Designing an antibody Fv against a Haloarcula output domain protein

The target is a halobacterial output domain-containing protein from Haloarcula, possibly a single domain of it.

Target sequence: MSGTEDGGEVVDSVTEPYESITEVLVRAVSTASDCDPIDLPPLAETVDADVLEALFPAPDSDLTVSFEFAGMDIVLQSPATVYVQRVSLPE

Its site combines helical residues (Thr22, Glu23, Val26, Arg27, Pro37, Ile38, Asp39, Leu43, Ala44, Glu45, Ala49) with loop residues (Asp36, Leu40, Pro42).

Starting Fv: VH: EVQLQQSGAELARPGASVKLSCKASGYTLTDLIIQWVKQRPGQGLEWIGAILLSFDSTRYIQNFKGKATLTADKSSSTAYMQLSSLASEDSAVYYCARRYYTGGSRAFDYWGQGTSVTVSS VL: DIVMTQSPASLSMAIGEKVTIRCITSTDVDVGINWYQQKPGEPPKLLISETSKLAPGVPSRFSSSGYGTDFVFTIENMLSEDVADYYCLQSSFSSRTFGGGTKLEIK

The predicted pose of the binder on its target:
């Protein structure tokens, strides 16, 4: 669920026809990290953006994609929801 | 191969404005950042600023705030730089460049050919 | 804005000699220094990113090292094709700053 106080947790979704899942992803990470999008590392170094755009939105599928980006745990959930949470440090 | 195509040479009078363009190909829209660099004849390189096209997110070095305005049209993958209130010190070659992809580098290796701007009275 | 001090401003070297150029930053930039070569009439060409990473196709006679505020760029065994202007660039912050440049010539 959404939350911003305890580690930059953010939930966002594609809501407009001209929005893309990768733009929503970058916006969510920007919000969670309090970091302007221009200062984030390139998404292409983590995932192939064209592949994500081909997979989402996925209205007729039960699709989940997870990875780390910019120090955050990312979960993409069908149809087109992005969950962002700060990575927990290993012990 | 990835290329940046810059608009042609500009001749302008003092006080005028010019708008330069830089069209990119072979890119991922979400990560597309175009940098702008000035070089006066016989002088070194000056970084002006950058724009992330997908988000209209910009950065400028202090000396160019108010002088340069960066905009973009993401549907055509084109970045623009408008230079206002032109003076003789604005006569220079202006380069655009985009971020080098490999290794998370913040370097830029794909450079346009440069656009010459000449301000004459 | 970060001040970048690049030295020397010009340098004359013989073929086969070692070239050394320094870049000093006013603030800690970690390893966020890039080096560019520029020949007359051409746009700059990236040689080294993040202090020590050679760009594709760049010969191993080019190298650089440093951390924080003090960085050194080196050409082992200078060749005539290395005659150019050289620039450091800091990339650790949202704004970027070039060093003043070094003009390298053959002695």
């Amino acid at each position: 669920m959404s939350g911003t106080e305890d580690g930059g947790e953010v939930v966002d979704s594609v809501t407009e026809p001209y929005e893309s899942i990768t733009e929503v992803l970058v916006r969510a990470v920007s919000t969670a990290s309090d970091c302007d999008p221009i200062d984030l590392p390139p998404l292409a170094e983590t995932v192939d953006a064209d592949v994500l755009e081909a997979l989402f939105p996925a209205p007729d599928s039960d699709l989940t994609v997870s990875f780390e980006f910019a120090g955050m745990d990312i979960v993409l959930q069908s149809p087109a929801t992005v969950y962002v949470q700060r990575v927990s440090l290993p012990e | 191969e990835v290329q940046l195509q810059q608009s042609g040479a500009e001749l302008a009078r003092p006080g005028a404005s010019v708008k330069l363009s830089c069209k990119a190909s072979g890119y991922t829209l979400t990560d597309l950042i175009i940098q702008w660099v000035k070089q006066r004849p016989g002088q070194g390189l000056e970084w002006i600023g950058a724009i992330l096209l997908s988000f209209d997110s910009t950065r400028y070095i202090q000396n160019f705030k108010g002088k340069a305005t960066l905009t973009a049209d993401k549907s055509s993958s084109t970045a623009y730089m408008q230079l206002s209130s032109l003076a003789s010190e604005d006569s220079a070659v202006y380069y655009c460049a985009r971020r080098y992809y490999t290794g998370g580098s913040r370097a830029f290796d794909y450079w346009g050919q440069g656009t010459s701007v000449t301000v004459s009275s | 804005d970060i001040v970048m001090t690049q030295s020397p401003a010009s340098l004359s070297m013989a073929i086969g000699e070692k070239v050394t150029i320094r870049c000093i930053t006013s603030t800690d930039v970690d390893v966020g220094i890039n080096w560019y070569q520029q020949k007359p009439g051409e746009p700059p060409k990236l040689l080294i990113s993040e202090t020590s990473k050679l760009a594709p196709g760049v010969p191993s006679r080019f190298s650089s090292s440093g951390y924080g505020t003090d960085f050194v760029f080196t050409i082992e065994n200078m060749l005539s094709e290395d005659v150019a202007d050289y620039y450091c660039l800091q990339s650790s912050f949202s704004s970027r700053t070039f060093g003043g440049g070094t003009k390298l010539e053959i002695k």

Binder residues are marked VH or VL and numbered sequentially along each chain; unmarked residues are the target's. Each trial mutates the parent, the best design so far. Every structure and binding effect here is computed, not measured.

1. What does VH T102Y do in CDR-H3? It is predicted to improve binding and is kept. Threonine only grazes Glu45, whereas tyrosine lies against Thr22, Val26, Leu43 and Ala49 and forms a backbone-to-backbone hydrogen bond with Ala44. Covering this largely nonpolar patch probably helps. The pose also shifts: VH Thr30 leaves Thr22 and Val26, VH Ser57 meets Ile38, and VH Tyr101 gains Val26 and a hydrogen bond to the Pro37 backbone.

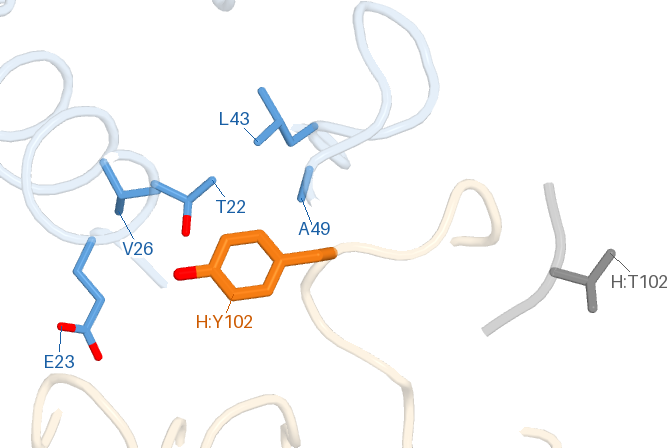
VH T102Y, with the old binder laid onto the new pose, shows the old side chain in gray, the new in orange, and target Thr22, Glu23, Val26, Leu43 and Ala49 in blue. Only one of the repeated predictions is pictured each time, with dashes for its possible hydrogen bonds; a bond that most other predictions lack is treated as absent in the text.

2. How does VL S94R fare in CDR-L3? It ranks lower, so the parent stays. Serine lightly touches Asp39. Arginine could in principle pair with that acid, but the variant has no reliable pose to explain the result.

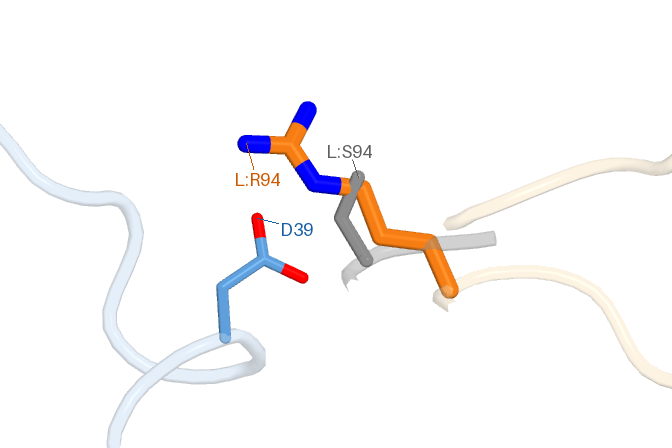
VL S94R is shown with target Asp39.

3. What follows from pairing VH Y101F with VH Y102T? The design ranks far lower and is dropped. No dependable pose emerges. The mutations remove both the hydroxyl that can bond to the Pro37 backbone and the ring covering Thr22, Val26, Leu43 and Ala49, and this trial cannot separate their effects.

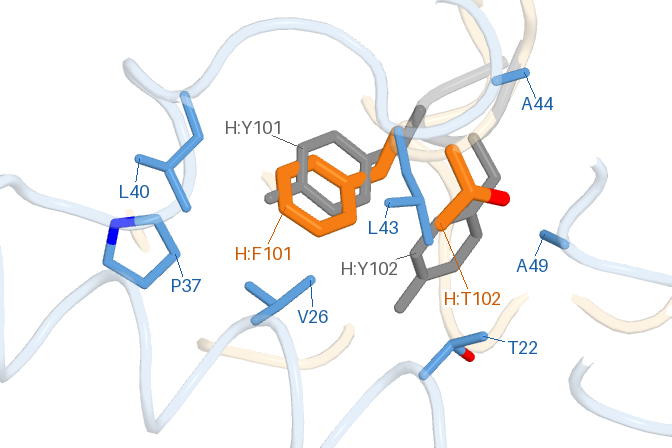
VH Y101F and Y102T appear with target Thr22, Val26, Pro37, Leu43, Ala44 and Ala49.

4. What about VH R59A with VH G103P? Together they are predicted to impair binding severely and are discarded. In the parent, VH Arg59 rests on Ile38 and forms a salt bridge with Asp39, while VH Gly103 skims Pro42, Leu43 and Ala44. The variant's pose is uncertain; lost charge pairing, a loop stiffened by proline, or both could be responsible.

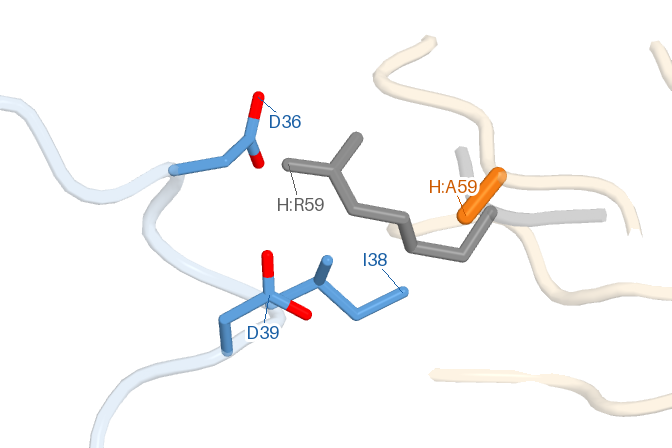
VH R59A is laid onto the parent's pose beside target Asp36, Ile38 and Asp39.

5. How do VH G104S and VL S95E affect the design? The modelled interface improves, and both are carried forward. Glycine only brushes Pro42, Ala44 and Glu45, while the new serine sits against Ala44. VL position 95 has no steady target contact before or after. The added packing may help, but neither mutation is tested alone.

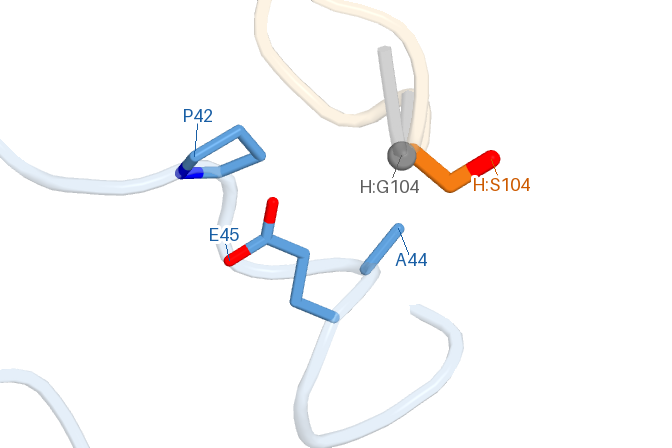
VH G104S is shown with target Pro42, Ala44 and Glu45.

6. What happens with VH G103M? The modelled interface deteriorates sharply, and glycine stays. Faint contact with Pro42 and Ala44 gives way to faint contact with Glu45, and the pose shifts. VH Asp31 moves from near Glu23 to Pro42 and Leu43, while VH Tyr101 loses Val26 and its bond to Pro37. The loop may need glycine's small size or flexibility to seat properly.

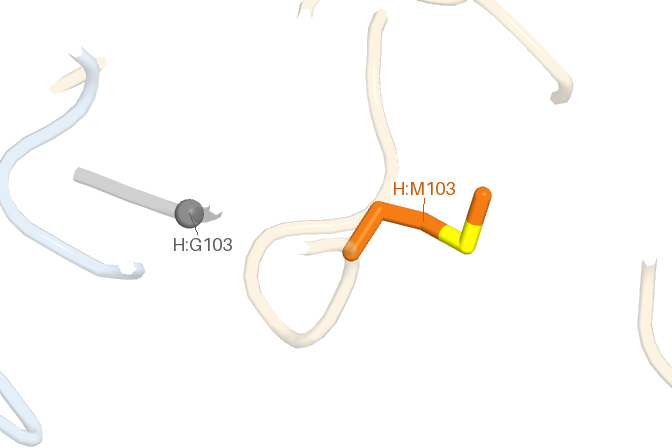
VH G103M is shown with the old binder laid onto the new pose and no target residue near enough to draw.

7. How does VL S94R fare on the current parent? It ranks lower and is set aside. Here serine hydrogen-bonds to Asp39 and the Ile38 backbone. Arginine trades those bonds for packing and a salt bridge with Asp39, and VH Ser104 loses Ala44. The charge pair apparently does not repay the loss of serine's close fit.

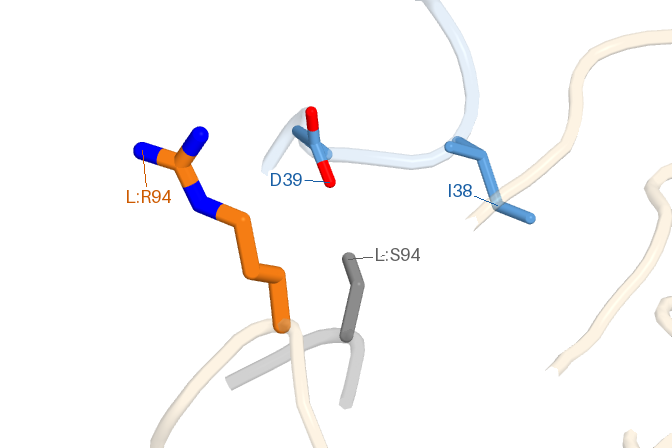
VL S94R appears beside target Ile38 and Asp39.

8. What does VH F55D do in CDR-H2? It is predicted to impair binding greatly and is rejected. Phenylalanine lies on Val26 and Pro37, whereas the aspartate variant cannot be placed with confidence. A carboxylate is probably a poor substitute on this nonpolar surface, especially near Glu23.

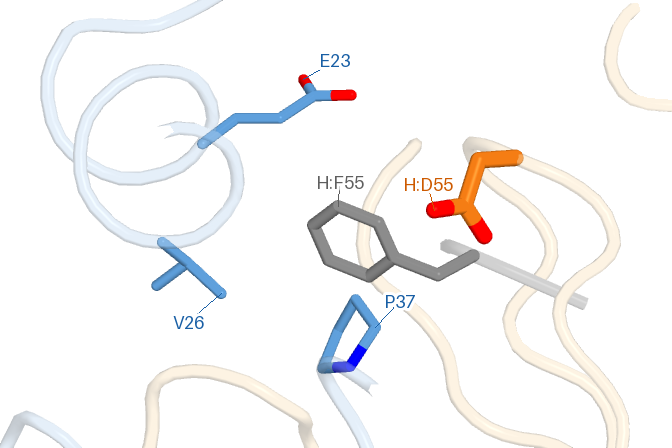
VH F55D is shown with target Glu23, Val26 and Pro37.

9. What comes of VH S54Q with VL G32D? The pair ranks higher and enters the parent. Serine has no steady contact, but glutamine reaches Glu23, as VH Phe55 now does. VL position 32 makes no lasting contact either way. VH Asp31 is no longer close to Glu23, nor VL Glu50 to Glu45. Added packing and reduced repulsion may both contribute, though neither mutation can be credited alone.

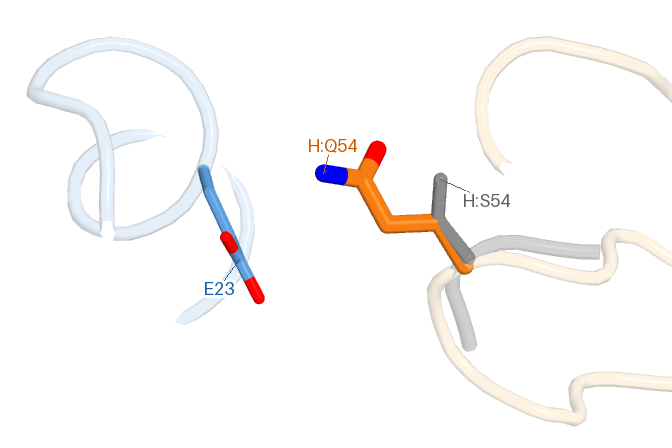
VH S54Q appears with target Glu23.

10. What does VH Y102T do by itself? It ranks far lower, and tyrosine is retained. The parent's ring covers Leu43 and Ala49, while the threonine variant has no trustworthy pose. Together with trial 1, this suggests that threonine is too short to fill the patch.

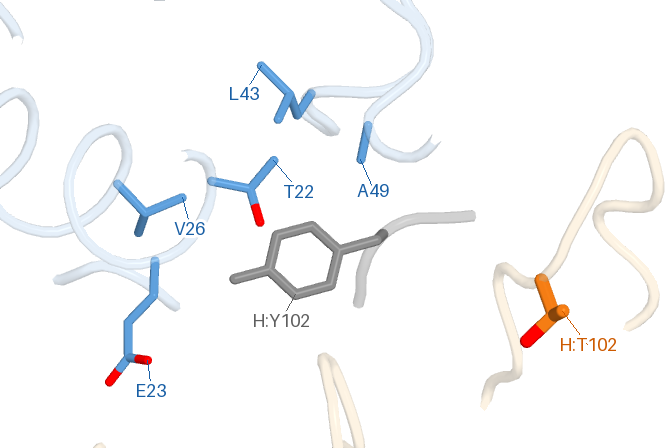
VH Y102T is laid onto the parent's pose with target Thr22, Glu23, Val26, Leu43 and Ala49.

11. What is the effect of VL S52T in CDR-L2? Predicted binding is essentially unchanged, and the parent stays. Neither residue has a steady target contact, which fits a conservative exchange having little effect.

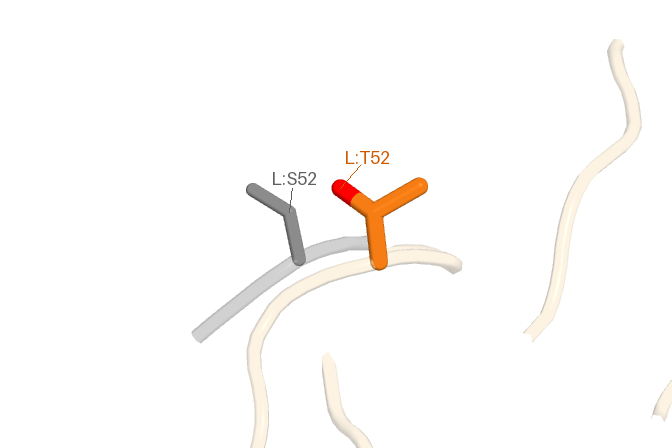
VL S52T is shown with no target residue close enough to draw.

12. What is the effect of VH L32Y in CDR-H1? It is predicted to improve binding and is carried forward. Neither leucine nor tyrosine touches the target consistently, so the contacts do not explain the gain.

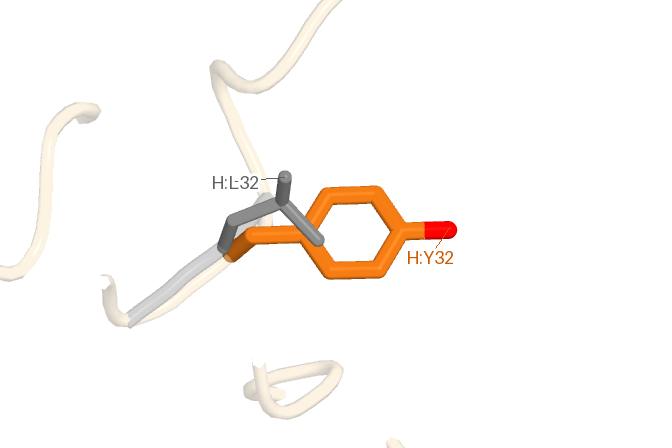
VH L32Y is shown with no target residue close enough to draw.

13. How does the design respond to VH L52E? The modelled interface deteriorates markedly, so leucine stays. Leucine contacts Pro37 and Ile38, but glutamate keeps only Ile38. Although VH Ser104 regains Ala44, VH Phe55 loses Arg27, VH Tyr102 loses Leu43, and VH Ser57 loses its bond to the Ile38 backbone. A charge against this nonpolar ridge seems to unsettle the wider interface.

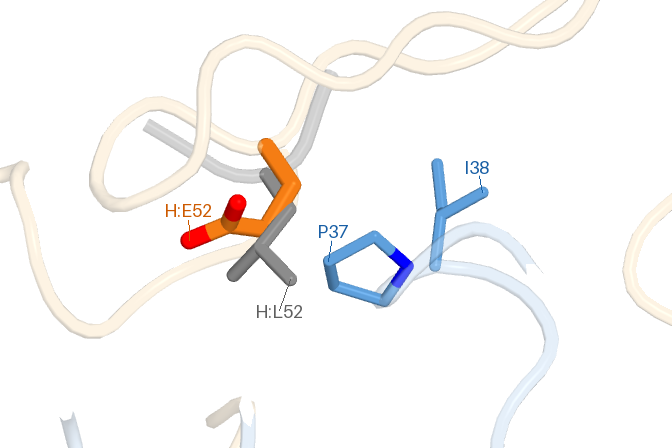
VH L52E appears beside target Pro37 and Ile38.

14. What happens with VH Y101S? It ranks far lower and is dropped. Tyrosine rests on Val26 and Pro37 and hydrogen-bonds to the Pro37 backbone. The serine variant yields no reliable pose; it keeps a hydroxyl but presumably lacks the ring's reach and surface.

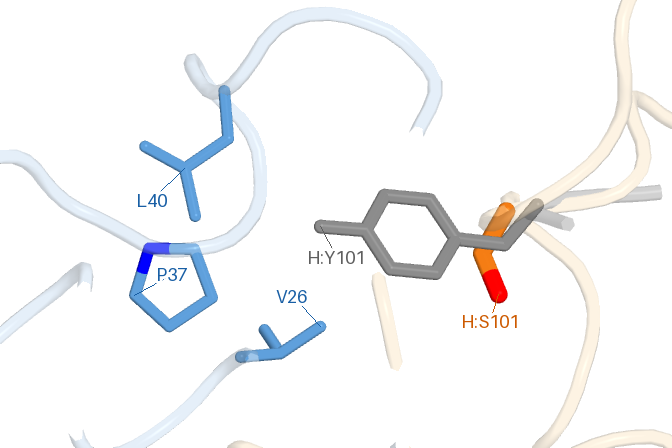
VH Y101S is shown with target Val26, Pro37 and Leu40.

15. What about VH S57Y with VL S94R? The combination is predicted to impair binding strongly and is discarded. Both serines hydrogen-bond to the Ile38 backbone; VH Ser57 also nestles against Pro37 and Ile38, and VL Ser94 bonds to Asp39. Larger residues may crowd this spot, though the variant's pose is uncertain. VL S94R ranks lower alone, so the share due to VH S57Y is unclear.

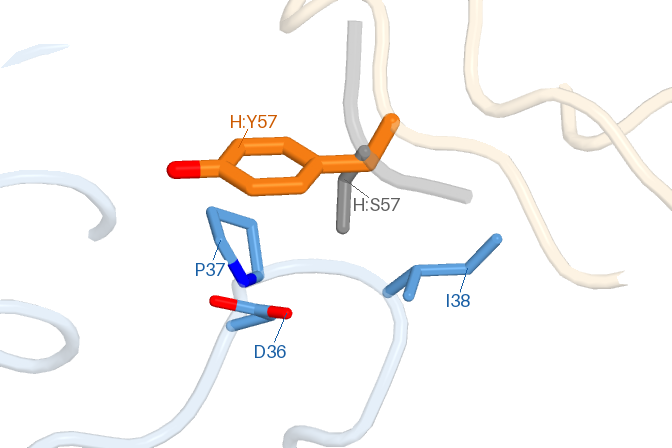
VH S57Y appears with target Asp36, Pro37 and Ile38.

16. How does VH Y101N fare? The modelled interface deteriorates greatly, and the parent stands. Asparagine merely brushes Pro42 and Leu43, giving up tyrosine's hold on Val26 and Pro37. A new hydrogen bond from VH Ser57 to Asp36 apparently cannot compensate.

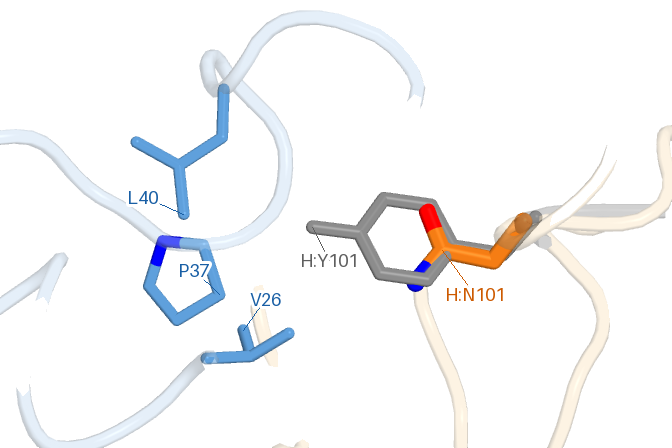
VH Y101N is shown with target Val26, Pro37 and Leu40.

17. What does VH Y101W do? It ranks far lower and is not kept. Tryptophan only grazes Val26, Pro37, Leu40 and Pro41, without tyrosine's close packing or bond to the Pro37 backbone. Aromatic bulk alone seems insufficient; shape and hydroxyl placement probably matter.

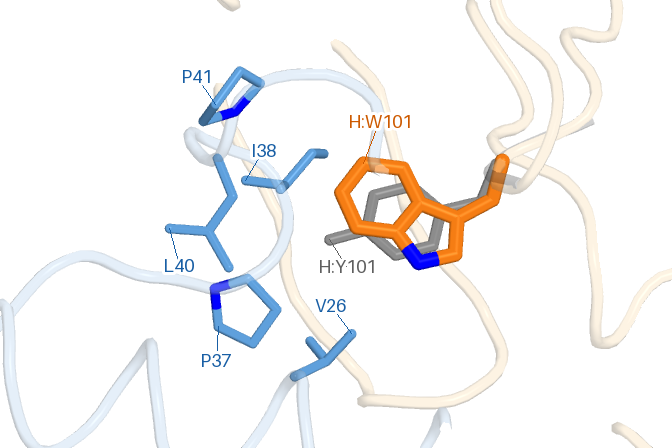
VH Y101W appears with target Val26, Pro37, Ile38, Leu40 and Pro41.

The best design is the one from trial 12, carrying VH L32Y, S54Q, T102Y and G104S with VL G32D and S95E. It ranks far higher than the start, and its interface is predicted with confidence.

Final Fv: VH: EVQLQQSGAELARPGASVKLSCKASGYTLTDYIIQWVKQRPGQGLEWIGAILLQFDSTRYIQNFKGKATLTADKSSSTAYMQLSSLASEDSAVYYCARRYYYGSSRAFDYWGQGTSVTVSS VL: DIVMTQSPASLSMAIGEKVTIRCITSTDVDVDINWYQQKPGEPPKLLISETSKLAPGVPSRFSSSGYGTDFVFTIENMLSEDVADYYCLQSSFSERTFGGGTKLEIK

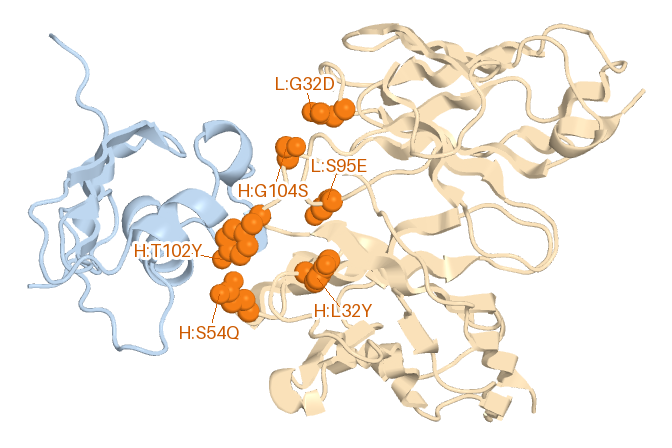
The final complex shows the target in pale blue, the binder in pale orange, and side chains that differ from the start as orange spheres.

The predictions favor a binder that covers the target's nonpolar patches and hydrogen-bonds to the adjacent backbone. In CDR-H3, that means VH Tyr101 on Val26 and Pro37, and VH Tyr102 on Leu43 and Ala49. Hydrophobic VH Ile33, VH Leu52 and VH Phe55 together cover Val26, Pro37 and Ile38, while small, polar VH Ser57 and VL Ser94 bond to the Ile38 backbone. Among the surrounding acids, Asp39 pairs with VH Arg59, Glu45 pairs with VH Arg106, and Glu23 meets neutral VH Gln54. VH Tyr32 is also favored, for no evident reason.

The predictions argue against acids at VH 52 or 55; serine, asparagine or tryptophan at VH 101; threonine at VH 102; and methionine at VH 103. They also disfavor arginine at VL 94, even where it gains a salt bridge to this acidic target.